The target was endoribonuclease YbeY from Thiobacillus denitrificans.

Target sequence: MAPELRLAVQFASGADDLPSRAQIRRWVAAALEHDAEITVRIVDADEAQALNRAYRDKDYVPNVLTFEYGEIAPALLGGDVVICAPVVEREAREQGKPLGHHYAHMTVHGVLHLQGYDHVDAADAERMETREAAILKRFHIPHPYHS

Starting nanobody (VHH), numbered sequentially along the chain: EVQLVESGGGVVQPGGSLRLSCAASGFYFNKFNMHWVRQAPGKGPEWVSSIDPDGSSTLYADSVKGRFTISRDNSKNTLYLQMNSLRPEDTALYYCARTGIPLPKEVLKFLFFDYSSQGTLVTVSS

A model of the two together, with the target as the first chain:
Amino acid sequence: MAPELRLAVQFASGADDLPSRAQIRRWVAAALEHDAEITVRIVDADEAQALNRAYRDKDYVPNVLTFEYGEIAPALLGGDVVICAPVVEREAREQGKPLGHHYAHMTVHGVLHLQGYDHVDAADAERMETREAAILKRFHIPHPYHS
Amino acid sequence: EVQLVESGGGVVQPGGSLRLSCAASGFYFNKFNMHWVRQAPGKGPEWVSSIDPDGSSTLYADSVKGRFTISRDNSKNTLYLQMNSLRPEDTALYYCARTGIPLPKEVLKFLFFDYSSQGTLVTVSS
């Protein structure tokens, strides 16, 4: 039985060509392994940088930030994924990939982080990246880490 | 189901007081930072105040500091806003919201709360 998903999508960016709520729901659901309440918030650089400074003590503008809340109700995980639209657009252009593919990767990456995946050491990074690629393949998106 | 239900609004003269309540259900209230946001007619949303999960830290917008007091009762899953010395510019629909992370003051201005709560209307007029 597929995990239950309570999803909120917040568009807080002036960028064009943002993914639809339906696309984001499909990507989040594909990455989900536990019942969860997730907010995906798409923001501009000022907000992303302010959050990165406040929570990571870094001044650069990140592509994605994740905030894990753990269990927020019985058997229900909670978390937020914050995606910086201008950074995602720049990275997709630099990497020569469709913008939608890069949003899918960032979304899947964030959702896996909310569920305990990490990439601190090489073994953990390989496990997470392998899982990301498997999920993205279901959407016919090339392996994001093989060029 | 997450629910946030606001109450306590009404019509009051300048200088008056009101106390707003926000009843929460469907989640562990004591794990969340809570916020009051208001929206005046024809304006965008404006952050008003925030309180951390245990109530030990509070923040206020400059426009309300010294007049409004945010508080919470985790045993009743309820958030409060005591509004004193009300001014016509405080006229707005007030609604509450939650976040899982503490938000530093410099990012609070970016918050948009996507829950479709009805809010509670405060009208300050003579």

All structures and outcomes here came from computational prediction, and none was measured in an assay.

## Trial 1: Y28W

Y28W gave a large predicted loss. In the binder's CDR1 loop, Tyr28 had rested against the target's Glu71–Pro74 loop and formed a backbone-to-backbone hydrogen bond with Ile72 there. The tryptophan variant could not be placed reliably, perhaps because the larger ring did not fit that surface.

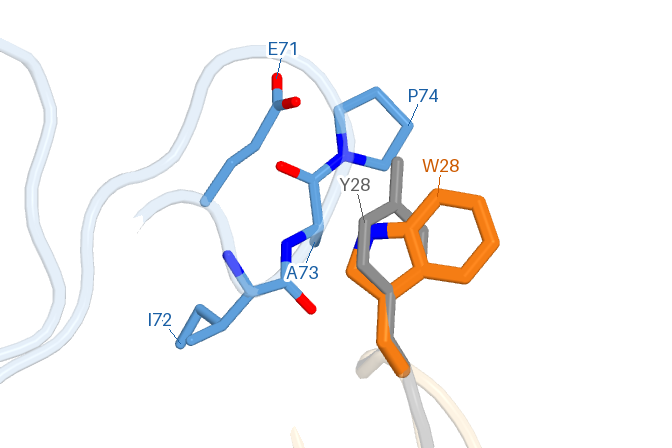
Y28W overlaid on the earlier pose, with the old side chain gray, the new one orange and target residues Glu71–Pro74 blue. In every panel, a dashed line is a polar contact in that particular model; some don't hold up in repeat predictions, and the text doesn't count them.

## Trial 2: P102N/F110Y

The modelled interaction got weaker with P102N/F110Y. In the binder's CDR3, Pro102 had packed against target Tyr55 and hydrogen-bonded to it through the backbone. Binder Phe110 had lain against target Asp46 and Glu47, with a backbone hydrogen bond to Arg41. Both mutations added polarity, but the new pose was uncertain and their effects could not be separated.

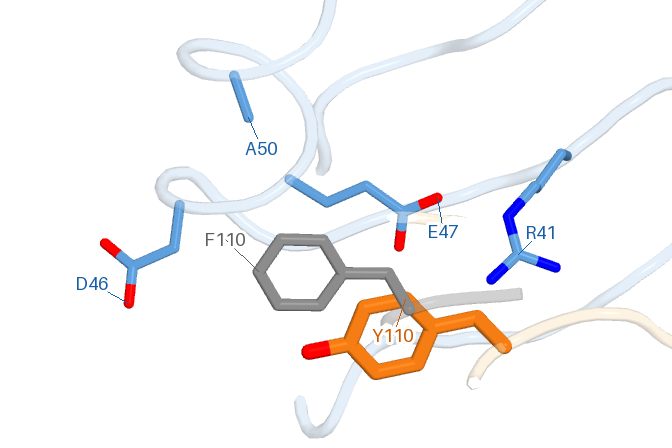
F110Y beside target Arg41, Asp46, Glu47 and Ala50.

## Trial 3: P102D

P102D produced a predicted loss. No dependable pose showed whether the contacts between binder Pro102 and target Tyr55 had been replaced. A carboxylate is costly to remove from water and may have been a poor neighbour for that aromatic ring.

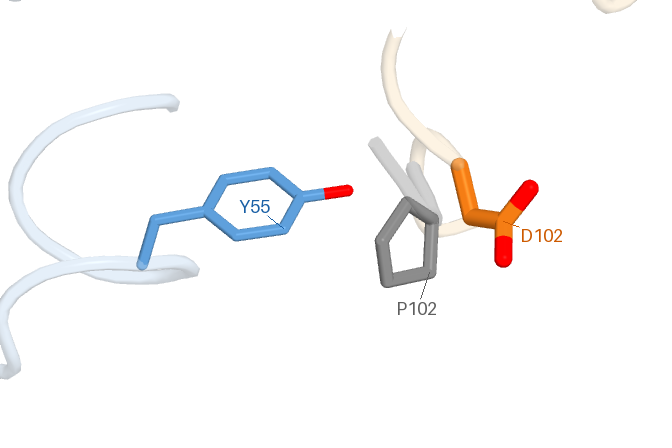
P102D beside target Tyr55.

## Trial 4: Y28G

Y28G weakened the modelled interaction. Glycine removed the binder ring that had covered target Glu71–Pro74, and the pose became uncertain. Since glycine can still make backbone hydrogen bonds, the loss probably reflected missing side-chain packing or a more flexible loop.

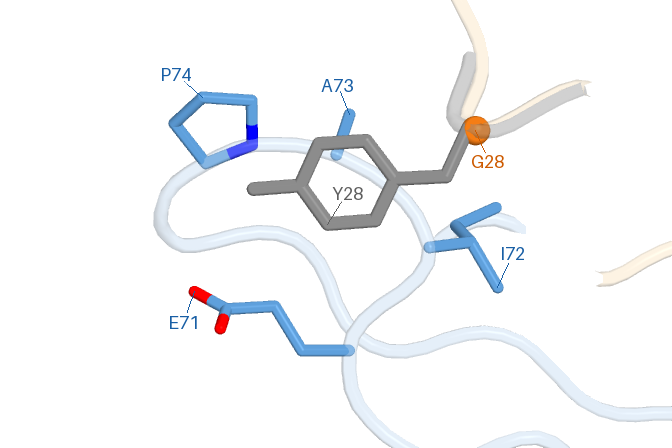
Y28G overlaid on the earlier pose, with target Glu71–Pro74.

## Trial 5: Y28D

With Y28D, the predicted loss was large. No reliable pose emerged, but aspartate would offer little of tyrosine's packing surface and put a negative charge near target Glu71. Repulsion could explain why it fared worse than glycine.

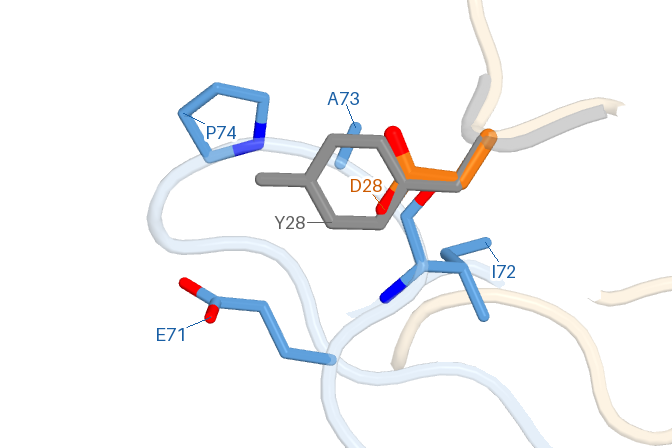
Y28D superimposed on the earlier pose beside target Glu71–Pro74.

## Trial 6: P104M

P104M gave a predicted gain and entered the working design. Like the proline before it, binder Met104 packed against Ala54 and Tyr55 on a target helix. Nearby, binder Val107 gained contact with target Tyr55, while binder Phe110 left target Asp46 and picked up Ala50. The flexible, nonpolar methionine may have let this stretch of CDR3 settle more closely along the helix.

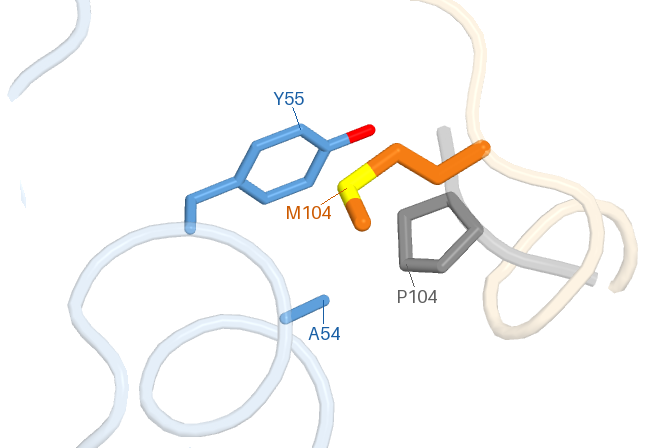
P104M beside target Ala54 and Tyr55.

## Trial 7: F32H

F32H made the modelled interaction much weaker. Phe32, in the binder's CDR1, had packed against target Ile72, and the histidine variant had no trustworthy placement. Histidine is also aromatic, but it is smaller and more polar, which probably suited the hydrocarbon side chain of isoleucine less well.

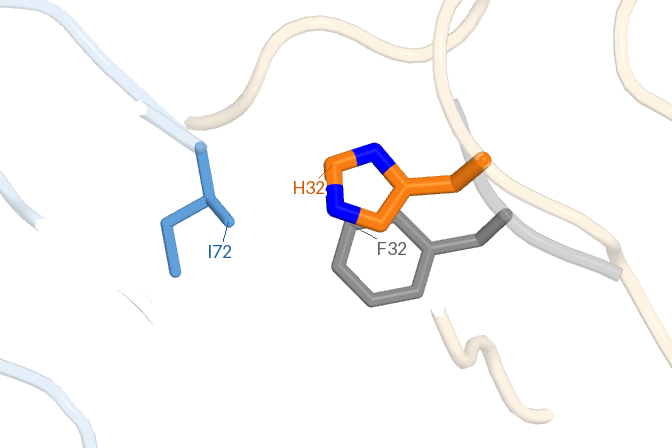
F32H beside target Ile72.

## Trial 8: D114P

The modelled interaction got stronger with D114P, and the mutation was kept. Asp114, near the end of the binder's CDR3, had made no consistent target contact, and proline only grazed target Gln10. That hardly explained the gain. Removing a charge or restricting the loop's backbone may have helped.

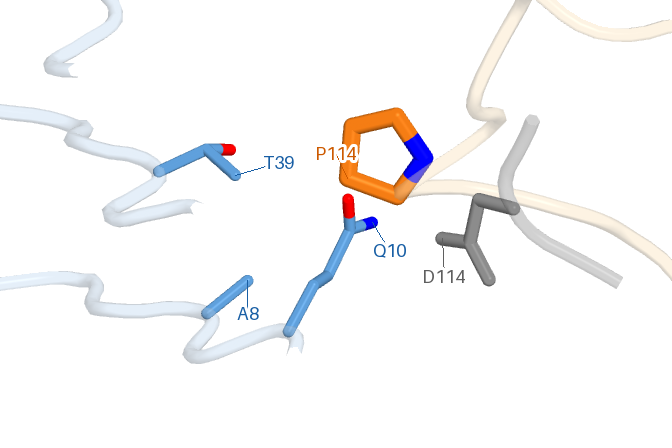
D114P with target Ala8, Gln10 and Thr39.

## Trial 9: R98N

R98N led to a large predicted loss. Arg98, at the base of the binder's CDR3, had formed a salt bridge with Glu37 on a target strand. Asparagine has neither the charge nor the reach for that pairing, a likely reason why the variant found no reliable pose.

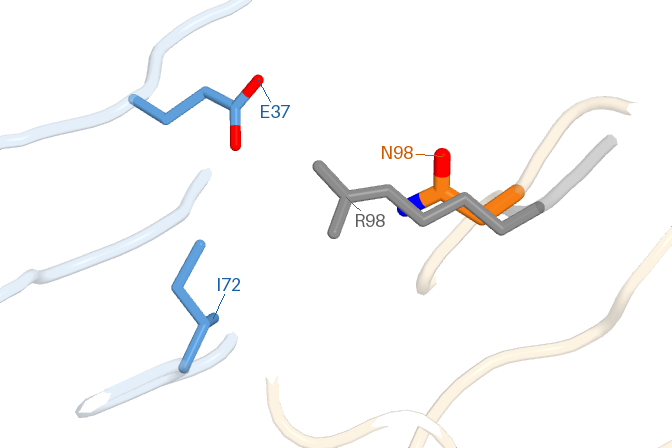
R98N with target Glu37 and Ile72.

## Trial 10: F27P/F112L

F27P/F112L greatly weakened the modelled interaction. Binder Phe27 had only brushed target Ile72 and Ala73, whereas binder Phe112 had packed against target Gln10, Arg41 and Asp80. The variant's placement was uncertain. Leucine may have covered those strand residues less fully, or proline may have distorted CDR1, and the trial could not distinguish the two.

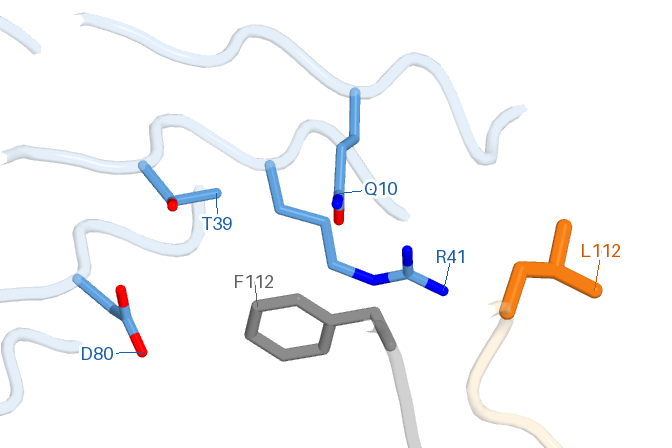
F112L overlaid on the earlier pose, with target Gln10, Thr39, Arg41 and Asp80.

## Trial 11: Y28R

Y28R brought a large predicted loss. Binder Arg28 kept the packing and backbone hydrogen bond with target Ile72, and added a salt bridge to target Glu71 and a hydrogen bond to its backbone. However, tyrosine's packing against target Glu71, Ala73 and Pro74 disappeared. Elsewhere, binder Val2 gained contact with target Glu37, while binder Lys31 and Ile101 lost hydrogen bonds to target Glu71 and Tyr69, respectively. The new charge pair apparently could not make up for these losses.

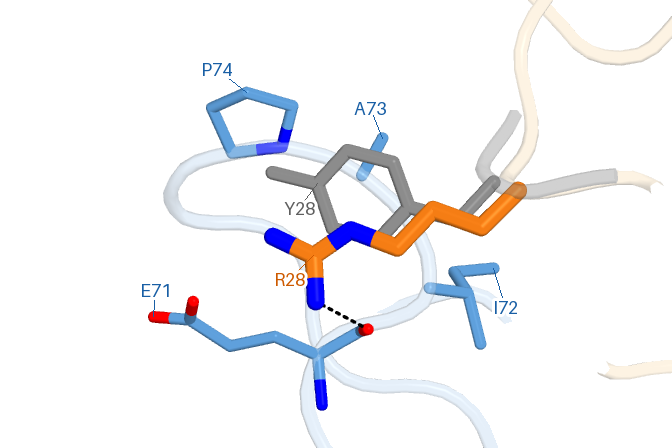
Y28R beside target Glu71–Pro74.

## Trial 12: F110H/F112H

After F110H/F112H, the modelled interaction was far weaker. Binder Phe110 had rested on target Glu47 and Ala50, and binder Phe112 on target Gln10, Arg41 and Asp80. The histidines yielded no dependable pose. Although largely polar, this surface seemed to prefer a broad nonpolar ring at one or both positions.

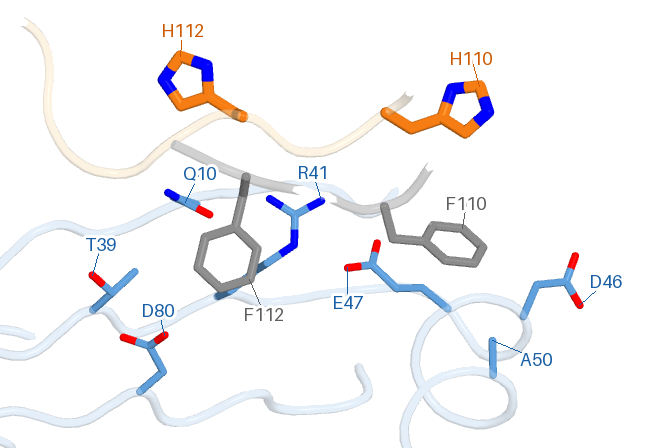
F110H/F112H with target Gln10, Thr39, Arg41, Asp46, Glu47, Ala50 and Asp80.

## Trial 13: P53R/P102W

P53R/P102W produced a predicted gain, and both mutations joined the working design. Position 53, in the binder's CDR2, had no consistent target contact before or after. Binder Trp102 kept the backbone hydrogen bond to target Tyr55 but not proline's packing against it.

The rest of CDR3 adjusted. Binder Met104 and Phe113 gained backbone hydrogen bonds to target Tyr55 and Gln10, respectively, and binder Phe112 traded target Gln10 for Val82. Binder Ile101 lost its backbone hydrogen bond to target Tyr69. The gain may have come from this resettling, but neither mutation was tested alone.

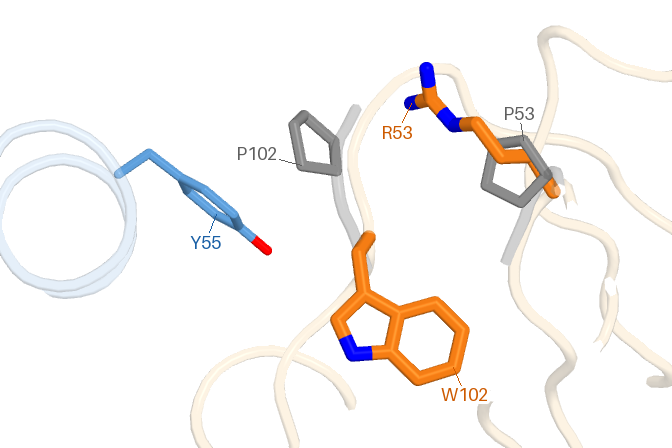
P53R/P102W with target Tyr55.

## Trial 14: Y28E/R98Y

Y28E/R98Y resulted in a large predicted loss. It removed both the binder ring lying on target Glu71–Pro74 and the positive charge paired with target Glu37, leaving the pose uncertain. Each position had already proved sensitive on its own, so either could have been responsible.

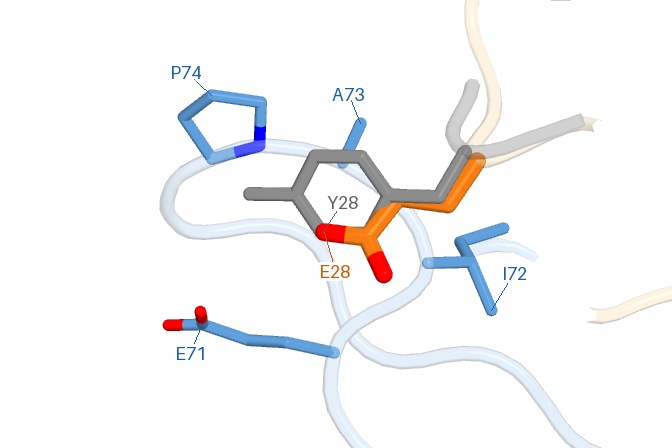
Y28E overlaid on the earlier pose, with target Glu71–Pro74.

## Trial 15: M104P/P114D

M104P/P114D, which restored two starting residues, made the modelled interaction much weaker. Binder Pro104 still touched target Ala54 but lacked methionine's packing and backbone hydrogen bond with Tyr55, possibly in part because proline has no backbone NH. Binder Pro114 had by now been packing against target Thr39 and Asp80, whereas aspartate only skimmed Gln10 and Thr39. Binder Phe110 also lost target Ala50, and binder Phe112 lost target Asp80 and Val82, suggesting a wider loosening of CDR3.

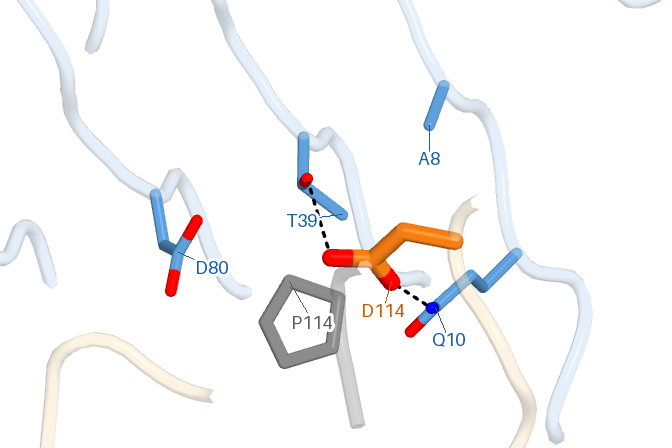
P114D with target Ala8, Gln10, Thr39 and Asp80.

## Trial 16: F32I/P114S

For F32I/P114S, the predicted loss was large. Binder Ile32 scarcely reached target Ile72, where phenylalanine had packed. Binder Ser114 gave up proline's contacts with target Thr39 and Asp80 and only brushed Gln10. Both sites lost packing, so neither could be singled out as the cause.

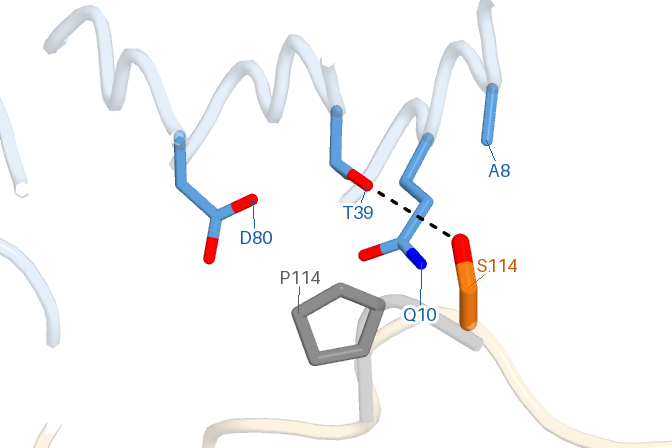
P114S with target Ala8, Gln10, Thr39 and Asp80.

## Trial 17: F113V

F113V sharply weakened the modelled interaction. Binder Phe113 had made a backbone hydrogen bond to target Gln10, while valine made no lasting contact. Farther away, binder Trp102 and Met104 lost their backbone hydrogen bonds to target Tyr55, and binder Phe110 lost contact with target Asp46. The phenyl ring may therefore have supported the shape of CDR3 as a whole.

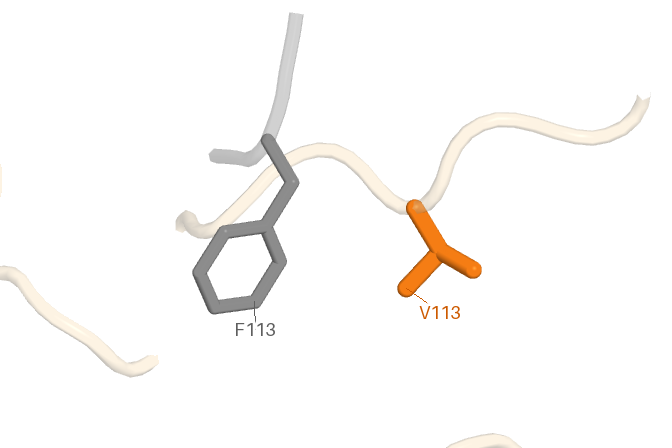
F113V, with the old binder overlaid on the new pose and no target residue near enough to draw.

## Trial 18: G100L

G100L caused a large predicted loss. Gly100, in the binder's CDR3, had made only glancing contact with target Tyr69, and the leucine variant could not be placed reliably. The contacts did not explain the result, though leucine may have crowded the site or disfavoured a backbone turn open to glycine.

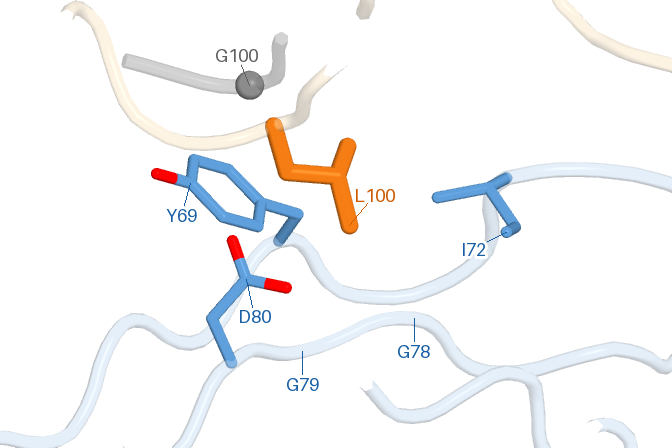
G100L with target Tyr69, Ile72, Gly78, Gly79 and Asp80.

## The final design

The best design carried P53R/P102W/P104M/D114P. It showed a large predicted gain over the start, and its interface was modelled with moderate confidence.

Final sequence: EVQLVESGGGVVQPGGSLRLSCAASGFYFNKFNMHWVRQAPGKGPEWVSSIDRDGSSTLYADSVKGRFTISRDNSKNTLYLQMNSLRPEDTALYYCARTGIWLMKEVLKFLFFPYSSQGTLVTVSS

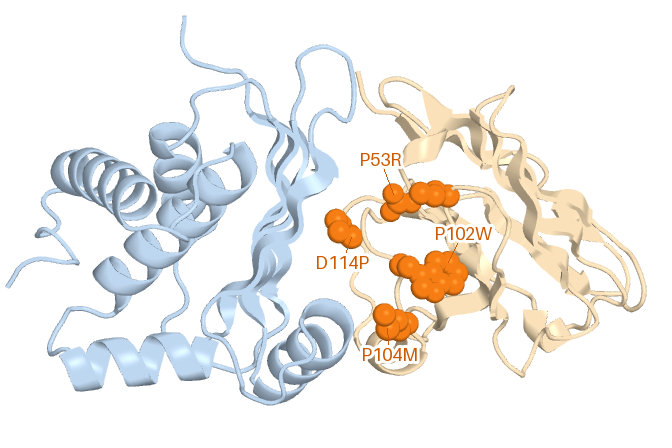
The final complex, with the target pale blue, the binder pale orange and side chains that differ from the start as orange spheres.

## What the predictions favored

At the target's Glu71–Pro74 loop, the predictions favored aromatic packing from binder Tyr28 and Phe32, alongside a hydrogen bond from binder Lys31. Opposite target Glu37, they favored the long, positive side chain of binder Arg98.

Along the target helix from Asp46 to Tyr55, the preferred binder presented nonpolar Ile101, Met104, Val107 and Phe110, with backbone hydrogen bonds from positions 102 and 104 to target Tyr55. Binder Trp102 and Arg53 were supported only as a pair. On the target's strands, the predictions favored packing from binder Phe112 and Pro114, with the bulky Phe113 between them and its backbone bonded to target Gln10.

The changes to avoid in the binder were charge, glycine or a larger ring at 28, histidine at 32, loss of arginine at 98, leucine in place of Gly100, aspartate at 102 or 114, and valine at 113. Smaller or more polar residues at 110 and 112 were also disfavoured, although these were tried only in combination with other mutations.